Client: My target is an LSD1 subclass zinc finger protein from Microbacteriaceae: MTVVDGNALAGVLSEVLGPEPTVTVLCCAGCGSRGSVARTAVYCSAMGTDARCRTCDTVLVTVVEAGSARWISLPGTRATLIPLPEDRG

My starting design is a 90-residue minibinder: QRIYNLGGWIVIARDPKFEGSIEFYYLLARIKQIQRTFGLKNKKKYKEVKEKVKKLAEEVAKEFGLSKKEVEKVIKANEEEFEEFLKELQ

Where do they meet?

Consultant: The binder's second strand pairs with the target's backbone at R70 and I72. Its first helix lies across target W71, A66 and M47, and its third helix reaches target S45, M47 and M1. All the structures and binding effects I describe are computed, and none is measured.

Client: What does the candidate I12Y/Y25M do?

Consultant: The predicted effect is negative. In the starting design, binder I12 sits on the pairing strand against target E15 and I72, while binder Y25, in the first helix, rests on target A66, G67 and W71. The candidate has no reliable bound structure, and either edit could be responsible.

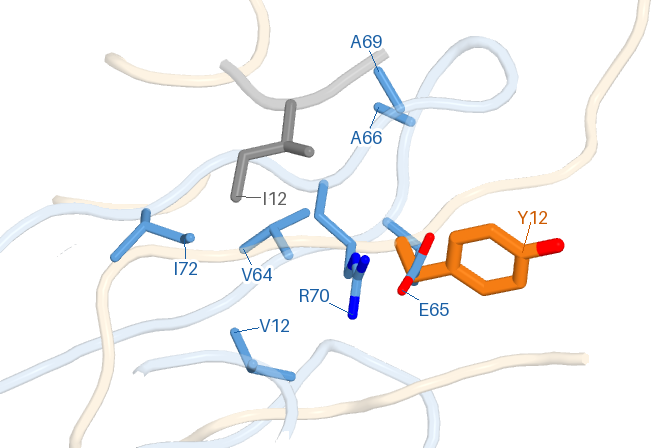
I12Y laid onto the earlier pose near target R70 and I72, with the old side chain gray, the new one orange and target residues blue. The close-ups each come from a single predicted structure, whose polar contacts are dashed; the text follows the consensus of the predictions, so the two can differ.

Client: And Y25I alone?

Consultant: It is computed to be unfavorable. The new contacts are uncertain, but a short, branched isoleucine probably cannot cover target A66, G67 and W71 as the flat tyrosine ring does.

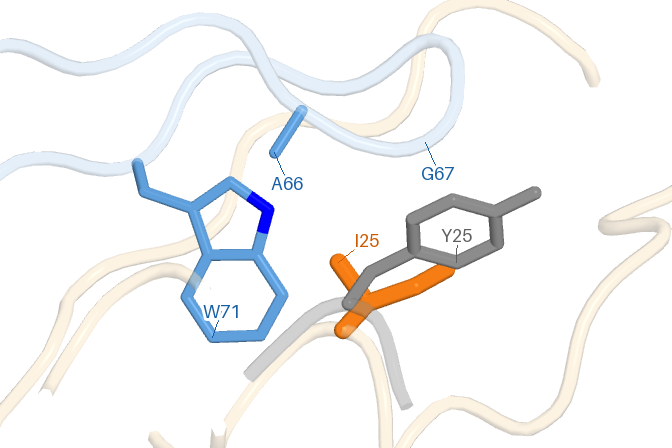
Y25I beside target A66, G67 and W71.

Client: How about I10M/R14F?

Consultant: That is predicted to be deleterious. Binder I10 touches target V16 and pairs with the backbone of target I72, whereas binder R14, in a loop, only grazes target S68. Methionine may support the strand less well than isoleucine, but with two edits and no dependable pose, the cause stays open.

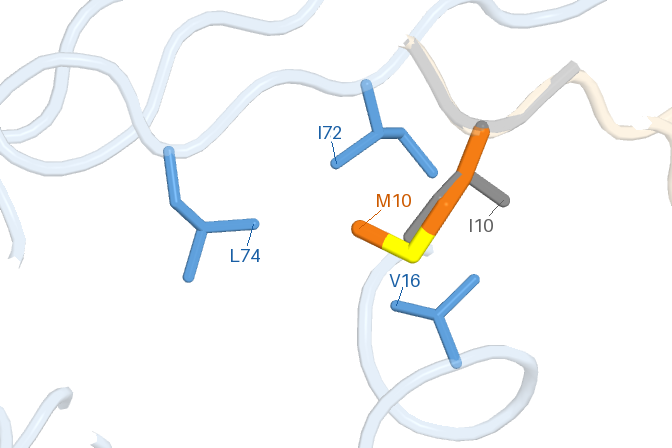
I10M near target V16, I72 and L74.

Client: What happens with I3W/F85H?

Consultant: Its predicted effect is negative. Binder I3, in the first strand, hardly reaches target E15, while binder F85, in the third helix, leans on target S45 and M47. A polar histidine may suit that methionine poorly, though the candidate's placement is unclear and the bulky tryptophan could also matter.

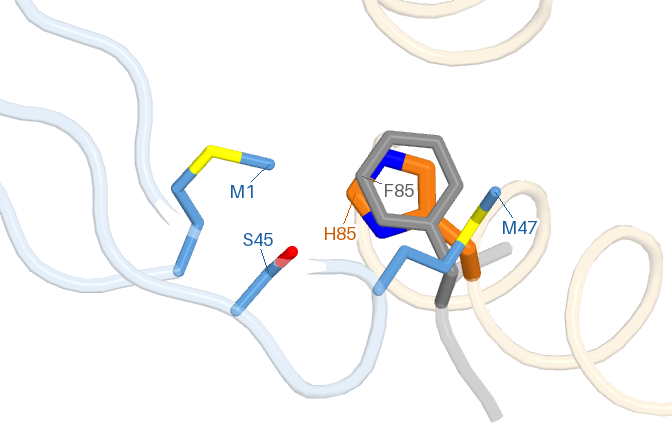
F85H near target M1, S45 and M47.

Client: And W9Q?

Consultant: This candidate is computed to be unfavorable. Binder W9 spreads from the pairing strand over target T62, V64, W71, I72 and S73. No trustworthy pose emerges with glutamine, which presumably lacks the broad nonpolar face this patch calls for.

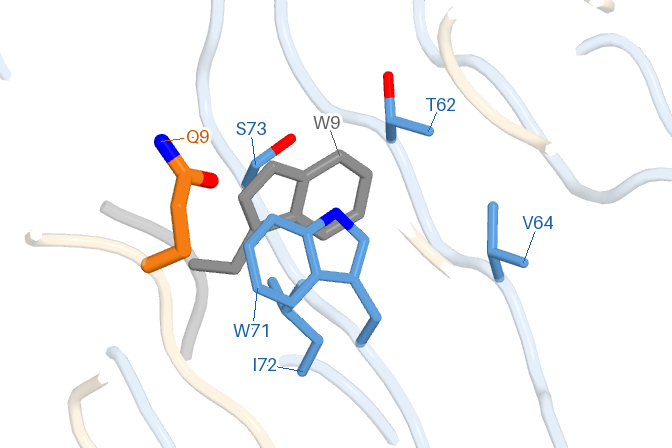
W9Q among target T62, V64, W71, I72 and S73.

Client: What does E81D do?

Consultant: It is predicted to be beneficial and becomes the best design so far. Binder E81, in the third helix, brushes target M47, and the shorter aspartate brushes A46 too. Binder E84 now rests on target A46, and binder E88 hydrogen-bonds to that residue's backbone. The helix may be settling more closely, outweighing the loss of binder K32's hydrogen bond to target E65 and binder Q33's packing against target T62.

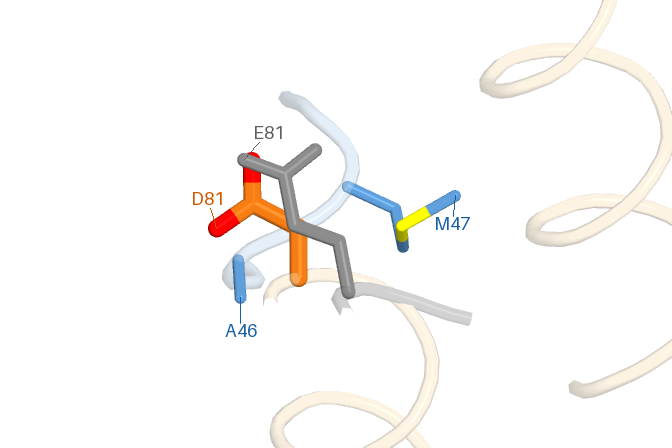
E81D beside target A46 and M47.

Client: Building on that, what about A29H?

Consultant: The predicted effect is strongly negative. Binder A29, in the first helix, tucks against target V64 and W71. The candidate cannot be placed with confidence, and my inference is that a histidine ring overfills a space suited to a methyl group.

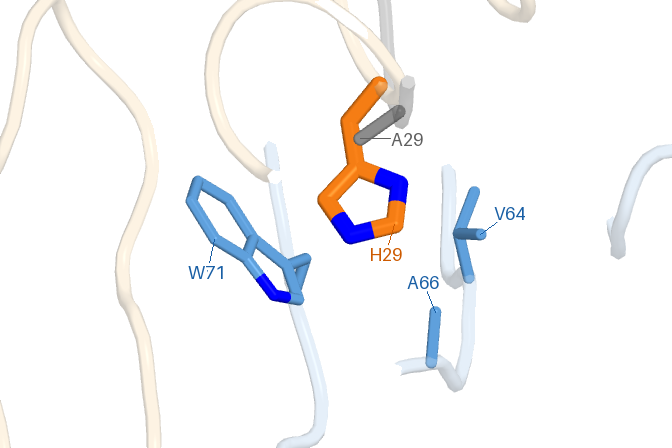
A29H near target V64, A66 and W71.

Client: And I12N/L28K?

Consultant: That is computed to be very unfavorable. Binder I12 lies against target E15 and I72, and binder L28, in the first helix, against target A66. Both edits put polar groups where nonpolar ones pack, a plausible cost, although there is no reliable pose and their effects cannot be separated.

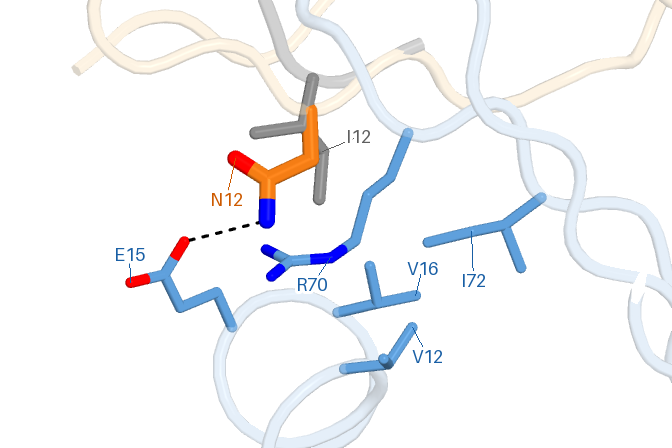
I12N near target E15, V16, R70 and I72.

Client: How does Q33E/A77M fare?

Consultant: Its predicted effect is positive, so both edits join E81D. Binder position 33, in the first helix, only skims target T62 and P75 with either side chain. Binder position 77, in the third helix, has no lasting target contact before or after. The contacts don't explain this gain.

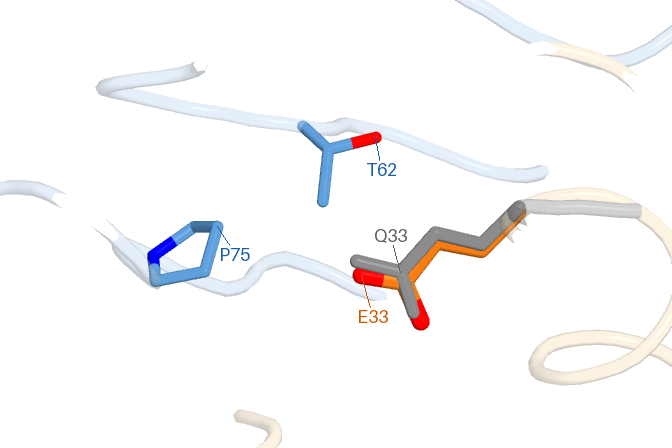
Q33E near target T62 and P75.

Client: What about I10L/N78A?

Consultant: It is predicted to be highly deleterious. Leucine keeps the contact with target V16 and the pairing with target I72, while alanine gives up binder N78's light touch on target M47. Binder K32 regains its hydrogen bond to target E65, but binder F82, E84 and E88 lose their packing against target M47, A46 and S45, respectively. That suggests a loosened third helix, which either edit might cause.

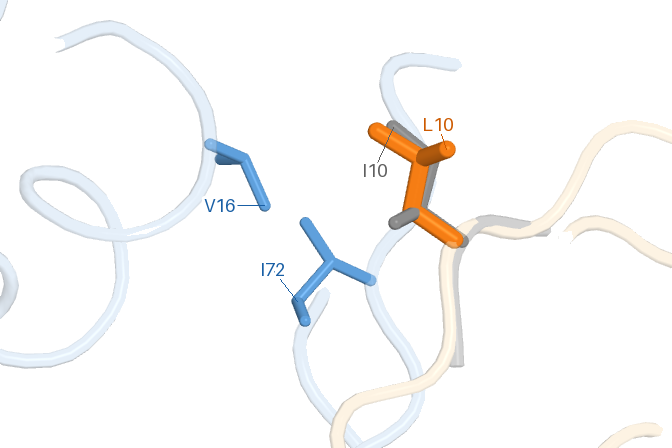
I10L beside target V16 and I72.

Client: And I12K/K32H?

Consultant: The predicted effect is large and negative, with no dependable bound arrangement. Lysine puts a charge where binder I12 meets target I72, and target E15 nearby apparently offers too little compensation. In the first helix, histidine may not reproduce binder K32's reach across target M47 and V64. Every replacement of I12 so far comes with another edit, so its own share is uncertain.

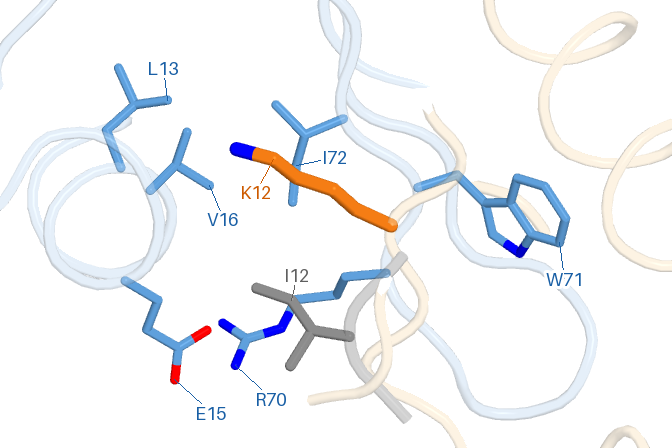
I12K laid onto the earlier pose near target E15, R70 and I72.

Client: What does R36K do?

Consultant: It is predicted to be neutral and is not carried forward. Binder R36, in the first helix, lies along target M47 and G48, forms a salt bridge with target D50 and hydrogen-bonds to target T62. Lysine, also long and positive, preserves these, which probably explains the tie. A hydrogen bond to the backbone of target M47 goes, while one appears between binder T37's backbone and target R52.

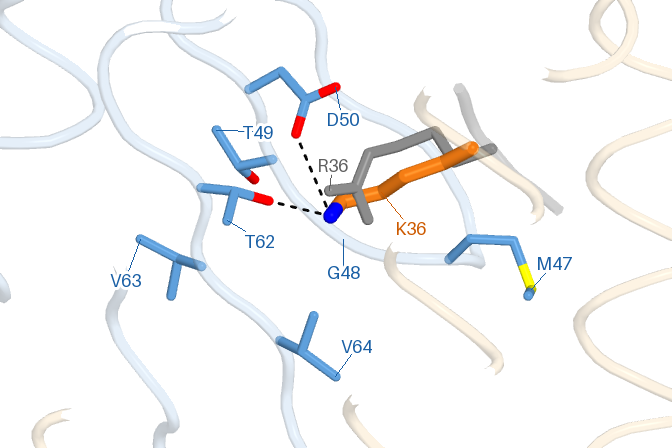
R36K near target M47, G48, D50 and T62.

Client: How about L6F/R36M?

Consultant: That is computed to be favorable, making it the best design so far. In the binder's first strand, L6 scarcely reaches target W71, whereas the larger phenylalanine packs against it. Binder M36 gives up the salt bridge and arginine's hydrogen bonds, yet still lies along target M47, G48 and D50. The backbones of binder M36 and T37 now hydrogen-bond to target R52, and binder E33 and T37 gain packing against target T62 and V59, though binder A29 leaves target V64. Better packing may outweigh the lost charge pair, but neither edit is isolated.

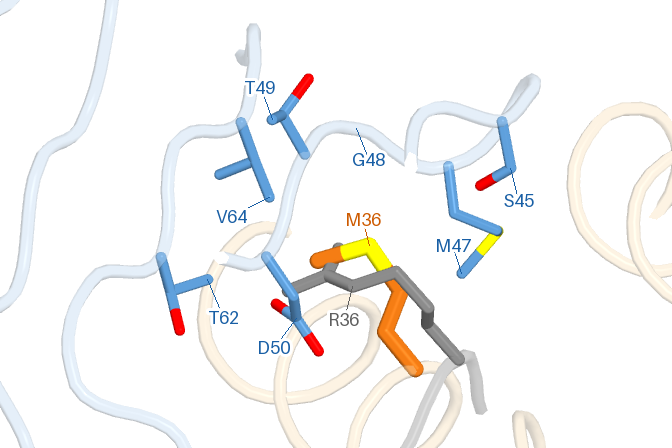
R36M near target M47, G48, D50 and T62.

Client: And K17N/M77E?

Consultant: The computed result is essentially unchanged, so neither edit is kept. Binder positions 17, in a loop, and 77, in the third helix, make no persistent target contact in either form, which fits that outcome.

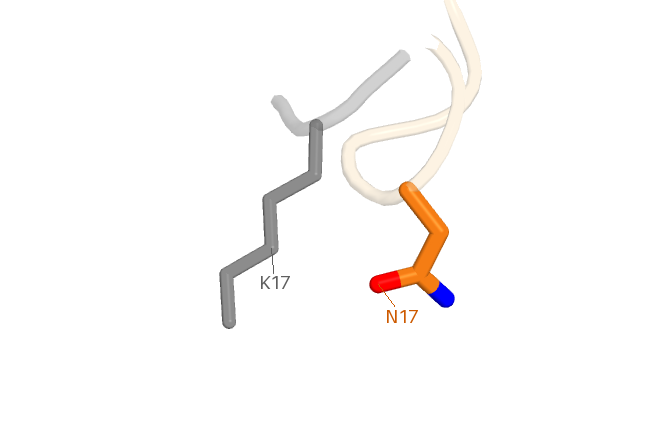
K17N, with no target residue close enough to be drawn.

Client: What happens with F85I?

Consultant: It is predicted to be deleterious. Binder F85 now spans target M1, S45 and M47, whereas isoleucine meets target A46 and M47. Binder K32 and N78 also lose packing against target M47, and binder D81 against target A46, despite a restored hydrogen bond from K32 to target E65. Together with the histidine candidate, this suggests a preference for a large nonpolar ring.

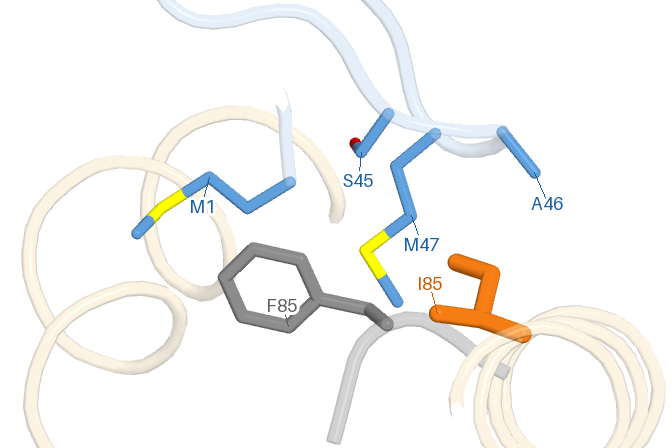
F85I near target M1, S45, A46 and M47.

Client: And K32R/L40P?

Consultant: The predicted effect is negative. Arginine keeps the contacts with target M47 and V64 and adds a hydrogen bond to M47's backbone. Binder L40 nestles against target M1, Y43 and R52, but proline only grazes M1 and R52 and may distort the first helix. Elsewhere, contacts are gained at target V64 and S73 and lost at I72, M47 and A46. Proline is the likelier culprit, though that is an inference.

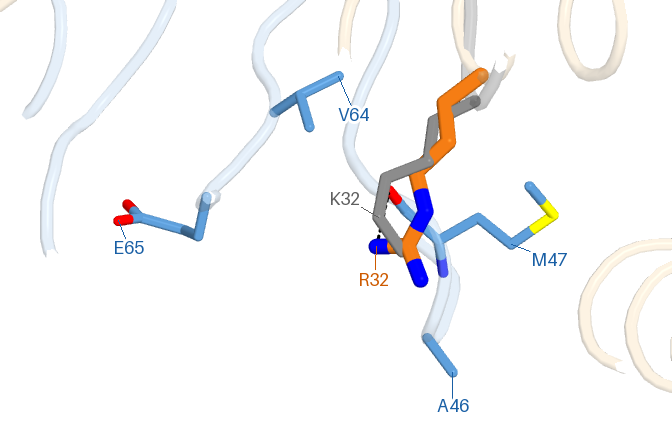
K32R near target M47, V64 and E65.

Client: Which design is best overall?

Consultant: The one carrying L6F/Q33E/R36M/A77M/E81D, which is predicted to be far better than the start and has a confidently modelled interface: QRIYNFGGWIVIARDPKFEGSIEFYYLLARIKEIQMTFGLKNKKKYKEVKEKVKKLAEEVAKEFGLSKKEVEKVIKMNEEDFEEFLKELQ

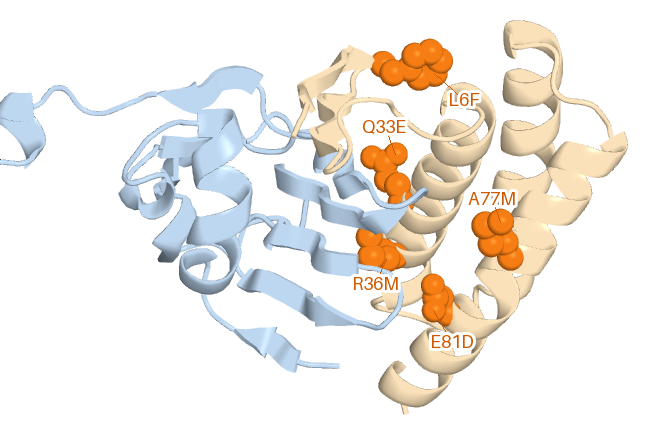
The final complex, with the target pale blue, the binder pale orange and side chains that differ from the start as orange spheres.

Client: So what does this target want from a binder?

Consultant: The predictions favor a strand paired with target R70 and I72, carrying a broad aromatic at binder position 9 and, less certainly, isoleucines at 10 and 12. Around target W71, they favor the binder's aromatic Y25 and small A29, with F6 adding contact. Around target M47 and M1, they favor the binder's F85 ring, the shorter acid D81 and probably the nonpolar L40. Binder position 36 accepts several long side chains, and its salt bridge appears dispensable, at least alongside F6.

They argue against bulk at binder position 29, against losing the large rings at 9, 25 or 85, and, from paired edits only, against polar residues at 12 or proline at 40.